The target is a DUF721 domain-containing protein from Gammaproteobacteria.

Target sequence: MSNNKPKSLSELLSSPKSQIGQLAARARAKVALTDHIRKGLAPDLAAELINCTLQDDGTLVIRASSPEWATRLRFDSERLLELGRQRHPGATQVKVKVAHPGY

Starting minibinder, the initial template: HKKDYSLEEVFKELKEVRKYMKRETSAAALAKSRRIVLEIFRIQLEEEENPAEIAKIKKIRDELDKEFLKRIKEAEKEEKERKKQ

In silico complex, binder last:
């Protein structure tokens, strides 16, 4: 009876049948993209990059911790796009935003 | 973005997430799962338009993240105690 159940938190979040597992798959892709881009940046800049999302229209949205860090990241938009295209060749532009405080 | 999940069902499934989180003994595994769960909430918040549902998602996220952080600290302490012996 219980042998069909996940044995760990990681397995629970990997379940293709549950809605949380399906959302987790989307989340993992987003986290992996964020980590990939961070690895290509100077450590102080990477620390202030909160997340990265690829939109359906090909826009790579980069969210920074503050307006000041968003400005700094925008100077590197060509590098950010290059890094994003290493994972998603369909990326065509970068937009840098400040992460919403409540999100 | 077209929402293809039920918030009510996701909230019910979070009960199992809490159960497994309390049983998990690896601080590294807890930290990795915490990142995934927080990103799930970010996805939900980006796709939700109803202010009442947004507030509910934020409340659940904050409560669950507090639980994660507490469990991570406990697991780290348990790991250090095992390695001292």

All structures and binding outcomes described here come from computation, and none has been tested experimentally.

The first mutant has leucine in place of Tyr20, aspartate in place of Ser33 and isoleucine in place of Glu39. In helix 1, Tyr20 lies along target residues Pro6 to Leu9 and Leu12, hydrogen-bonding to the Pro6 backbone. In helix 2, Ser33 meets the target's Leu9, and Glu39 pairs with its Lys30. Binding is predicted to weaken sharply. Asp33 gains the target's Ser10 and Leu13, but Leu20 and Ile39 cannot make the old hydrogen bond and salt bridge, which may explain the decline.

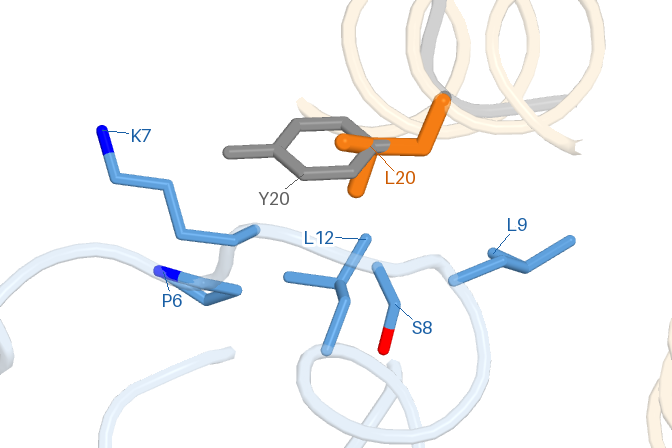
Leucine (orange) in place of Tyr20 (gray) near target Pro6 to Leu9 and Leu12 (blue), with the old binder overlaid on the new pose. In every panel, a dashed line is a polar contact in that particular model; a bond that most other predictions lack is treated as absent in the text.

Histidine in place of Arg42 alters a helix 2 contact with the target's Asn51 and Tyr103. Predicted binding is essentially unchanged, and the template stays. His42 retains only Tyr103, so the Asn51 contact appears dispensable.

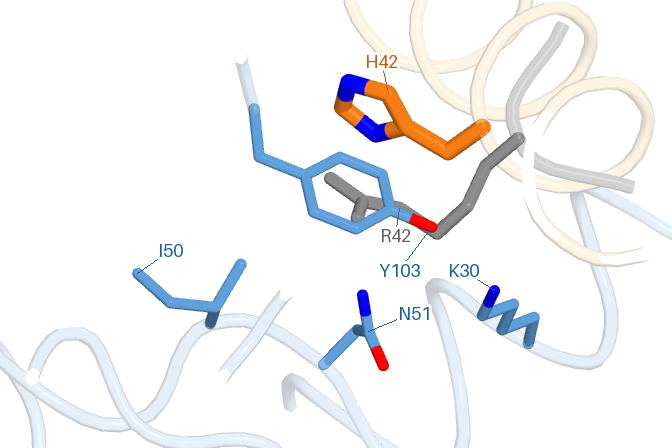
Histidine in place of Arg42, with target Lys30, Ile50, Asn51 and Tyr103.

The next mutant combines phenylalanine in place of Tyr5, arginine in place of Glu13 and tyrosine in place of Leu45. Loop residue Tyr5 touches the target's Gln19 and Leu23, Glu13 in helix 1 hydrogen-bonds to its Gln19 and Ile20 backbone, and Leu45 meets its Tyr103. The combination is predicted to weaken binding. Phe5 loses Gln19 and Tyr45 only grazes the target. Arg13 makes neither hydrogen bond, plausibly because it cannot accept them from backbone amides.

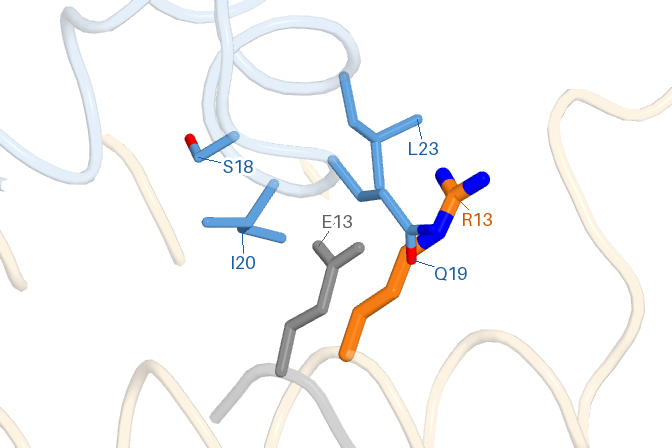
Arginine in place of Glu13, with target Ser18, Gln19, Ile20 and Leu23.

Tyrosine in place of Lys19, a helix 1 residue without lasting target contact, accompanies leucine in place of Tyr20 and isoleucine in place of Glu39, the partners of target Pro6 and Lys30. A large loss of binding is predicted. Neither Tyr19 nor Ile39 engages the target, and Leu20 releases Pro6. The same polar links are missing as in the first mutant, suggesting a shared cause.

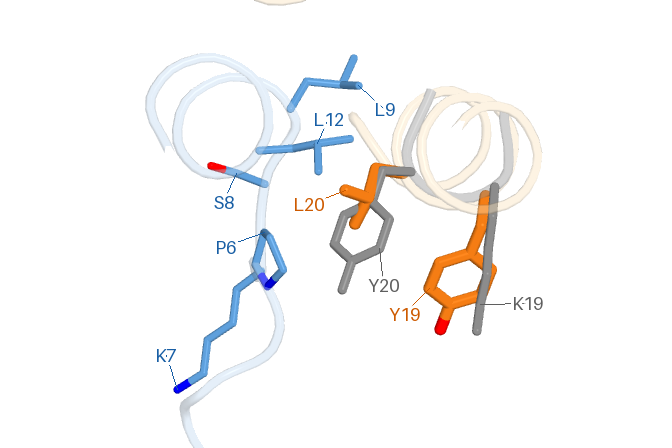
Leucine in place of Tyr20 and tyrosine in place of Lys19 near target Pro6 to Leu9 and Leu12, with the old binder overlaid on the new pose.

Helix 2 then receives aspartate in place of Ser33, leucine in place of Val37 and isoleucine in place of Glu39. The original residues contact the target's Leu9, Leu13 and Lys30, respectively. This mutant is predicted to weaken binding greatly. Asp33 hydrogen-bonds to target Ser10 and Leu37 reaches Ile20, but Ile39 finds no partner. Since Tyr20 is intact, suspicion falls on position 39.

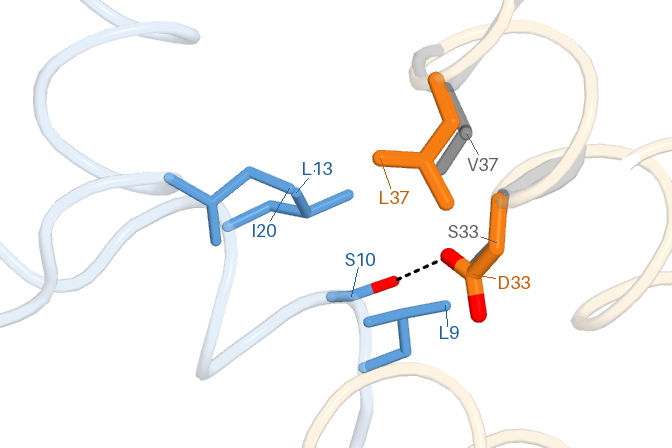
Aspartate in place of Ser33 and leucine in place of Val37 near target Leu9, Ser10, Leu13 and Ile20, with the old binder overlaid on the new pose.

Aspartate in place of Ser33 and leucine in place of Val37, beside target Leu9 and Leu13, are next joined by glutamate in place of Lys59, a noncontacting residue in helix 3. The set is predicted to strengthen binding and becomes the template. Asp33 hydrogen-bonds to both the side chain and backbone of target Ser10, Leu37 keeps Leu13, and Glu59 remains unengaged. A carboxylate suits such hydroxyl and amide donors, although no mutation is isolated here.

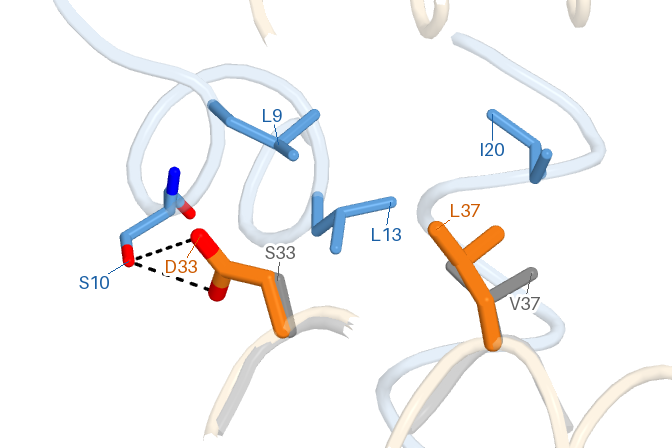
Aspartate in place of Ser33 and leucine in place of Val37, with target Leu9, Ser10, Leu13 and Ile20.

Leucine in place of Ala75 enlarges a helix 3 residue away from the interface. Predicted binding holds steady, so the template is retained. Leu75 also misses the target, which probably explains the indifference.

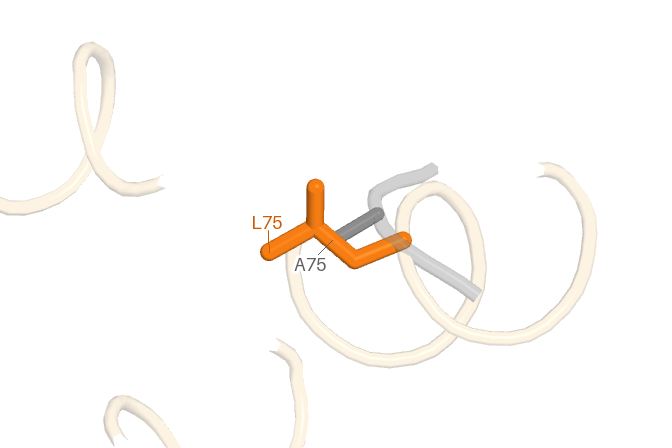
Leucine in place of Ala75, with no target residue near enough to show.

Isoleucine in place of Glu39 is now tested alone. The glutamate lies against the target's Ala27 and Val31 and forms a salt bridge with its Lys30. The mutation is predicted to weaken binding severely. No reliable complex emerges, so new contacts cannot be assigned, but this template seems to depend on the glutamate, perhaps for its charge.

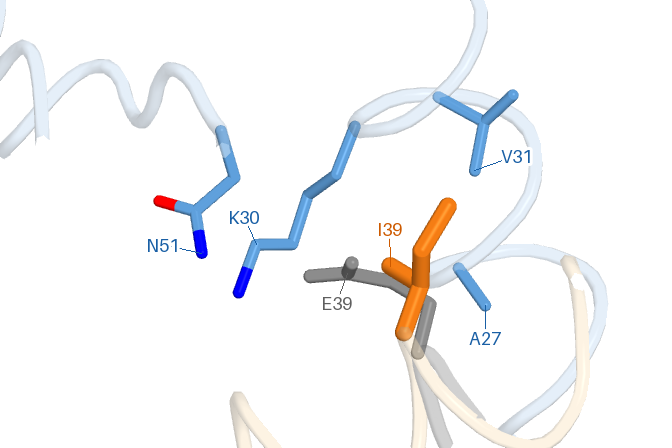
Isoleucine in place of Glu39, overlaid on the earlier pose near target Ala27, Lys30, Val31 and Asn51.

Helix 1 next carries aspartate in place of Glu9, glutamine in place of Glu13 and leucine in place of Tyr20. The glutamates meet the target around Gln19, while Tyr20 bonds to its Pro6 backbone. Binding is predicted to stay about level, and the template stands. Asp9 hydrogen-bonds to target Gln19, Gln13 still bonds to the Ile20 backbone, and Leu20 covers the tyrosine's surface. The bond to Pro6 thus appears expendable in this combination.

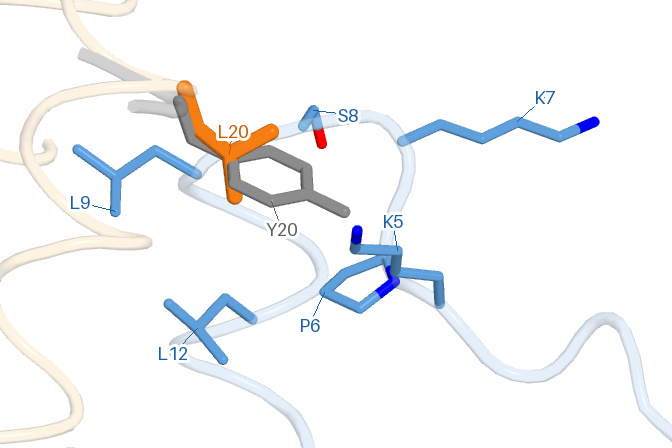
Leucine in place of Tyr20, with target Lys5 to Leu9 and Leu12.

Tyrosine in place of Glu13 replaces the side chain that bonds to the target's Gln19 and Ile20 backbone. The prediction is for much weaker binding. Tyr13 touches target Ile20 without either hydrogen bond, and binder Tyr20 loses target Pro6. Together with the arginine and glutamine mutants, this suggests a need for a slender hydrogen-bond acceptor.

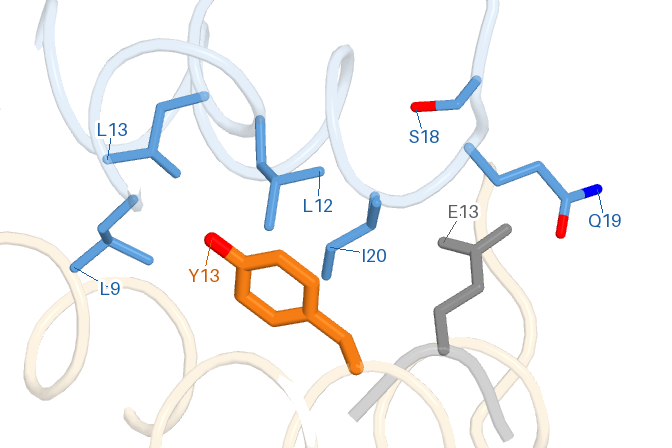
Tyrosine in place of Glu13, with target Leu9, Leu12, Leu13 and Ser18 to Ile20.

Another mutant has leucine in place of Tyr20, aspartate in place of Ser26 and isoleucine in place of Glu39. Ser26 is a noncontacting loop residue, while the others hold target Pro6 and Lys30. These mutations are predicted to weaken binding substantially. Leu20 loses target Pro6 and Lys7, Asp26 stays unengaged, and Ile39 only brushes Ala27 and Val31. Apparently nothing offsets the loss of Glu39.

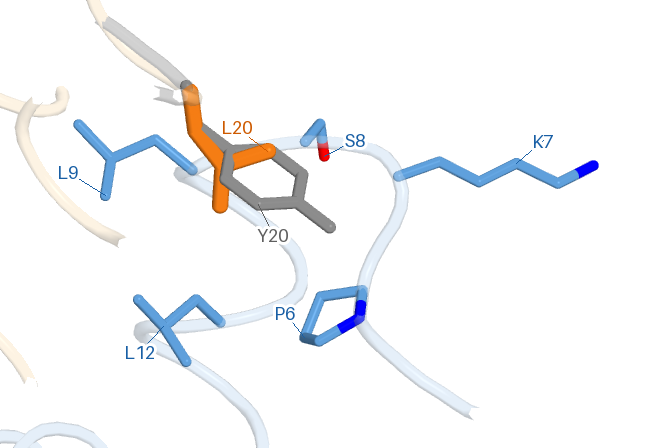
Leucine in place of Tyr20 near target Pro6 to Leu9 and Leu12, with the old binder overlaid on the new pose.

Leucine in place of Ile36, histidine in place of Gln44 and aspartate in place of Glu46 all alter helix 2. Ile36 rests against the target's Ala24, Arg28 and Val31, Gln44 skims its Leu23, and Glu46 pairs with its Lys30. Predicted binding falls steeply. The model yields no trustworthy arrangement, so the cause is unresolved, though a reshaped side chain at 36 or a shorter acid at 46 could fit poorly.

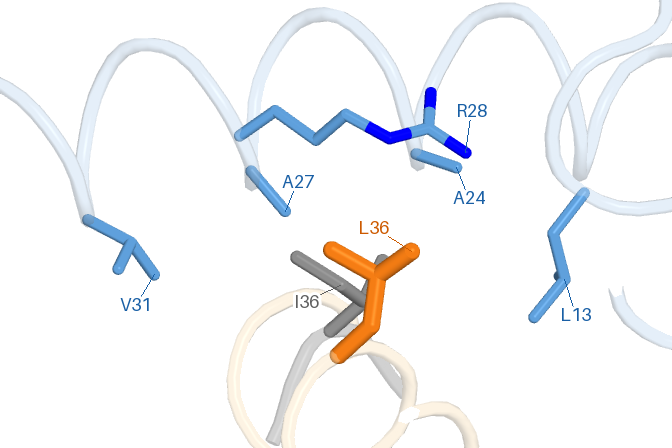
Leucine in place of Ile36, with target Leu13, Ala24, Ala27, Arg28 and Val31.

Leucine in place of Tyr20 and isoleucine in place of Glu39, at the contacts with target Pro6 and Lys30, return with isoleucine in place of Lys58, a helix 3 residue touching target Tyr103. This mutant is predicted to strengthen binding and becomes the template. Leu20 sits against target Ser8, Leu9 and Leu12, Ile39 meets Ala27, and binder Glu46 gains a hydrogen bond to target Asn51. Comparison with the Asp26 mutant suggests that Ile58 makes the other two mutations acceptable, but its faint contact with Tyr103 does not explain how.

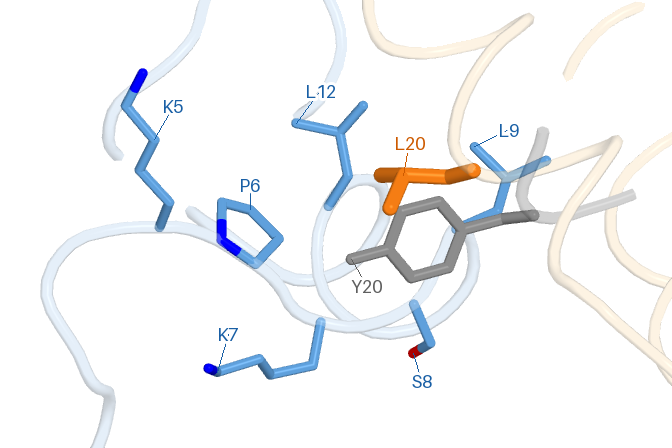
Leucine in place of Tyr20, with target Lys5 to Leu9 and Leu12.

The following mutant has lysine in place of Arg35, glutamine in place of Ile39 and glutamate in place of Arg42. In this template, Arg35 lacks a stable partner, Ile39 meets target Ala27, and Arg42 hydrogen-bonds to the target's Tyr103 backbone. Binding is predicted to weaken. Lys35 remains free, Gln39 shifts to target Val31, and Glu42 pairs with Lys30. That salt bridge apparently fails to offset the losses, which include the bond from binder Asp33 to the target's Ser10 side chain.

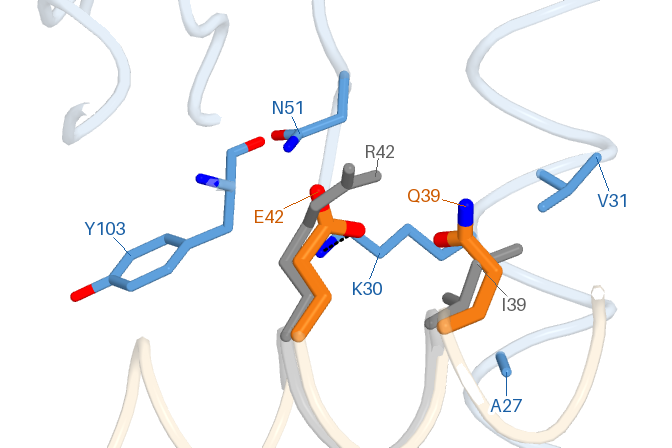
Glutamate in place of Arg42 and glutamine in place of Ile39, with target Ala27, Lys30, Val31, Asn51 and Tyr103.

Proline in place of Ala29 changes a noncontacting residue early in helix 2. It is predicted to strengthen binding and is carried into the template. Pro29 only skims target Ser10, but Asp33 regains its bond to that residue's backbone and binder Ile54 meets target Tyr103, while Arg42 loses its hydrogen bond. Proline is often well suited to a helix's first turn and may steady this end of the interface.

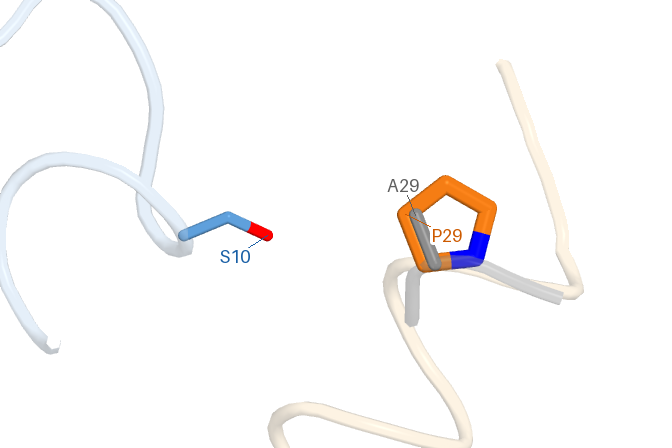
Proline in place of Ala29, with target Ser10.

Tyrosine in place of His1, tryptophan in place of Leu20 and tyrosine in place of Arg42 add aromatic bulk. His1 touches the target's Asp56, Leu20 its Ser8, Leu9 and Leu12, and Arg42 lightly meets its Ile50, Asn51 and Tyr103. The mutant is predicted to weaken binding drastically. No dependable binding mode is found. Tryptophan may crowd a site that accepts leucine and tyrosine, but the three effects cannot be separated.

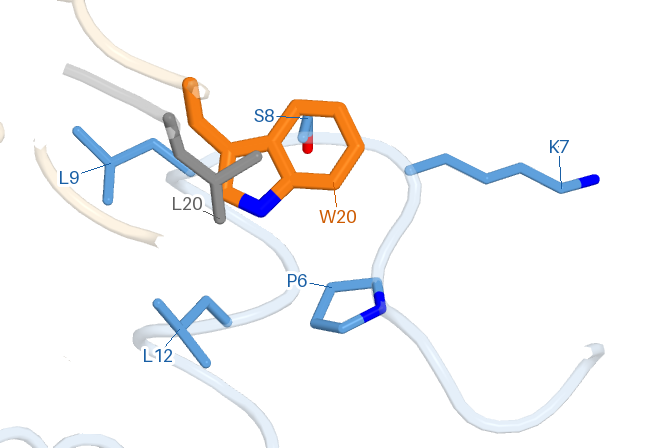
Tryptophan in place of Leu20, with target Pro6 to Leu9 and Leu12.

Arginine in place of Glu46 reverses a charge that pairs with the target's Lys30 and Arg63, in a side chain that also hydrogen-bonds to its Asn51. Far weaker binding is predicted. Arg46 gives up these partners and bonds to the target's Tyr103 backbone instead, probably repelled by the basic patch.

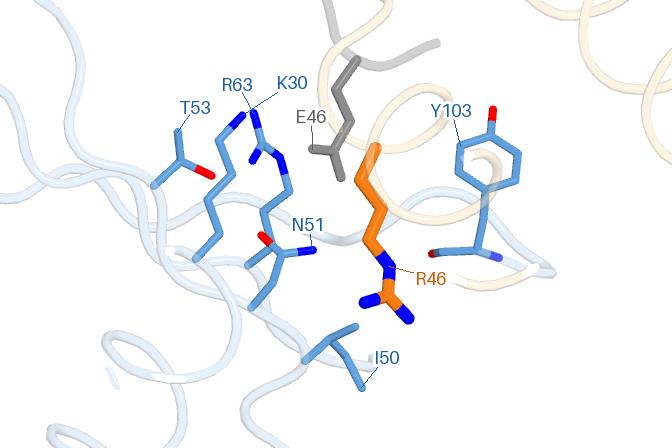
Arginine in place of Glu46, with target Lys30, Ile50, Asn51, Thr53, Arg63 and Tyr103.

Phenylalanine in place of His1 and tyrosine in place of Asp4 are combined with methionine in place of Arg23. In the opening loop, His1 meets target Asp56 and Asp4 pairs with target Arg26, while Arg23 in helix 1 grazes target Lys7. The mutations are predicted to weaken binding. None of the new side chains holds the target, and binder Ser6 loses its backbone bond to target Gln19, suggesting that the polar residues help anchor this loop.

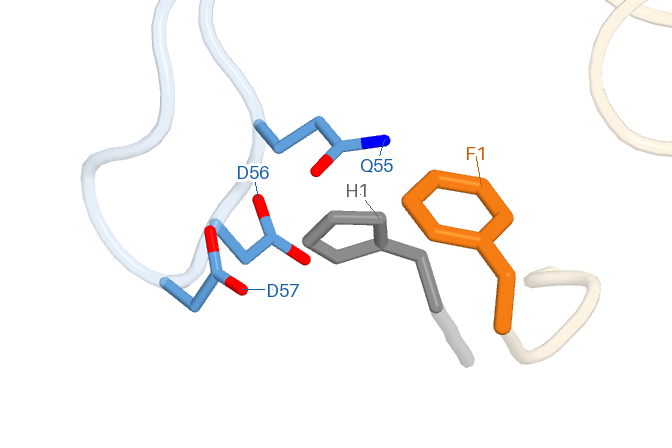
Phenylalanine in place of His1, with target Gln55, Asp56 and Asp57.

The best design is therefore the Pro29 template, which also carries Leu20, Asp33, Leu37, Ile39, Ile58 and Glu59. Its interface is modelled with confidence, and it is predicted to bind much more strongly than the starting design.

Final sequence: HKKDYSLEEVFKELKEVRKLMKRETSAAPLAKDRRILLIIFRIQLEEEENPAEIAKIIEIRDELDKEFLKRIKEAEKEEKERKKQ

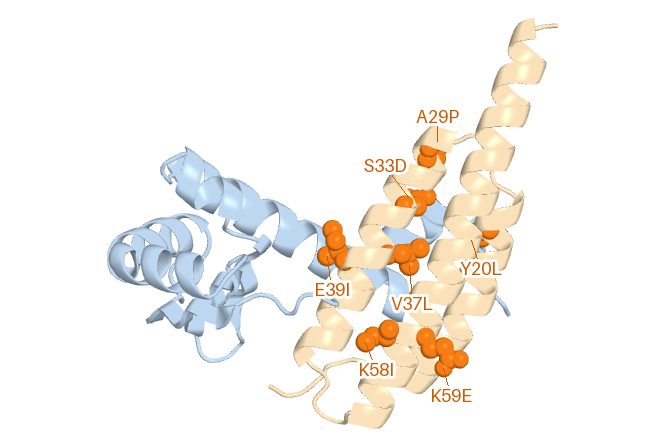
The final complex, with the target pale blue, the binder pale orange and side chains that differ from the start as orange spheres.

For this target, the predictions favor a hydrophobic face bordered by acidic side chains. Binder Val10, Val17, Leu20, Ile36, Leu37, Ile40, Ile43 and Phe68 cover the target's Leu9, Leu12, Leu13, Ile20, Leu23, Ala24 and Ala27, while Leu45 and Ile54 meet its Tyr103. The clearest polar preferences are an acceptor at position 13, glutamate or possibly glutamine, for the target backbone around Ile20, and glutamate at 46 for target Lys30 and Arg63. The best design also sets Asp33 against target Ser10, with a favored proline nearby at 29, and Asp4 and Glu47 against target Arg26.

Position 39 depends on context: glutamate is favored unless isoleucine comes with Leu20 and Ile58. The predictions argue against tyrosine at 13 and arginine at 46. Less certainly, because they appear only in combinations, they also disfavor arginine at 13, tryptophan at 20 and aromatic replacements for the polar residues of the opening loop.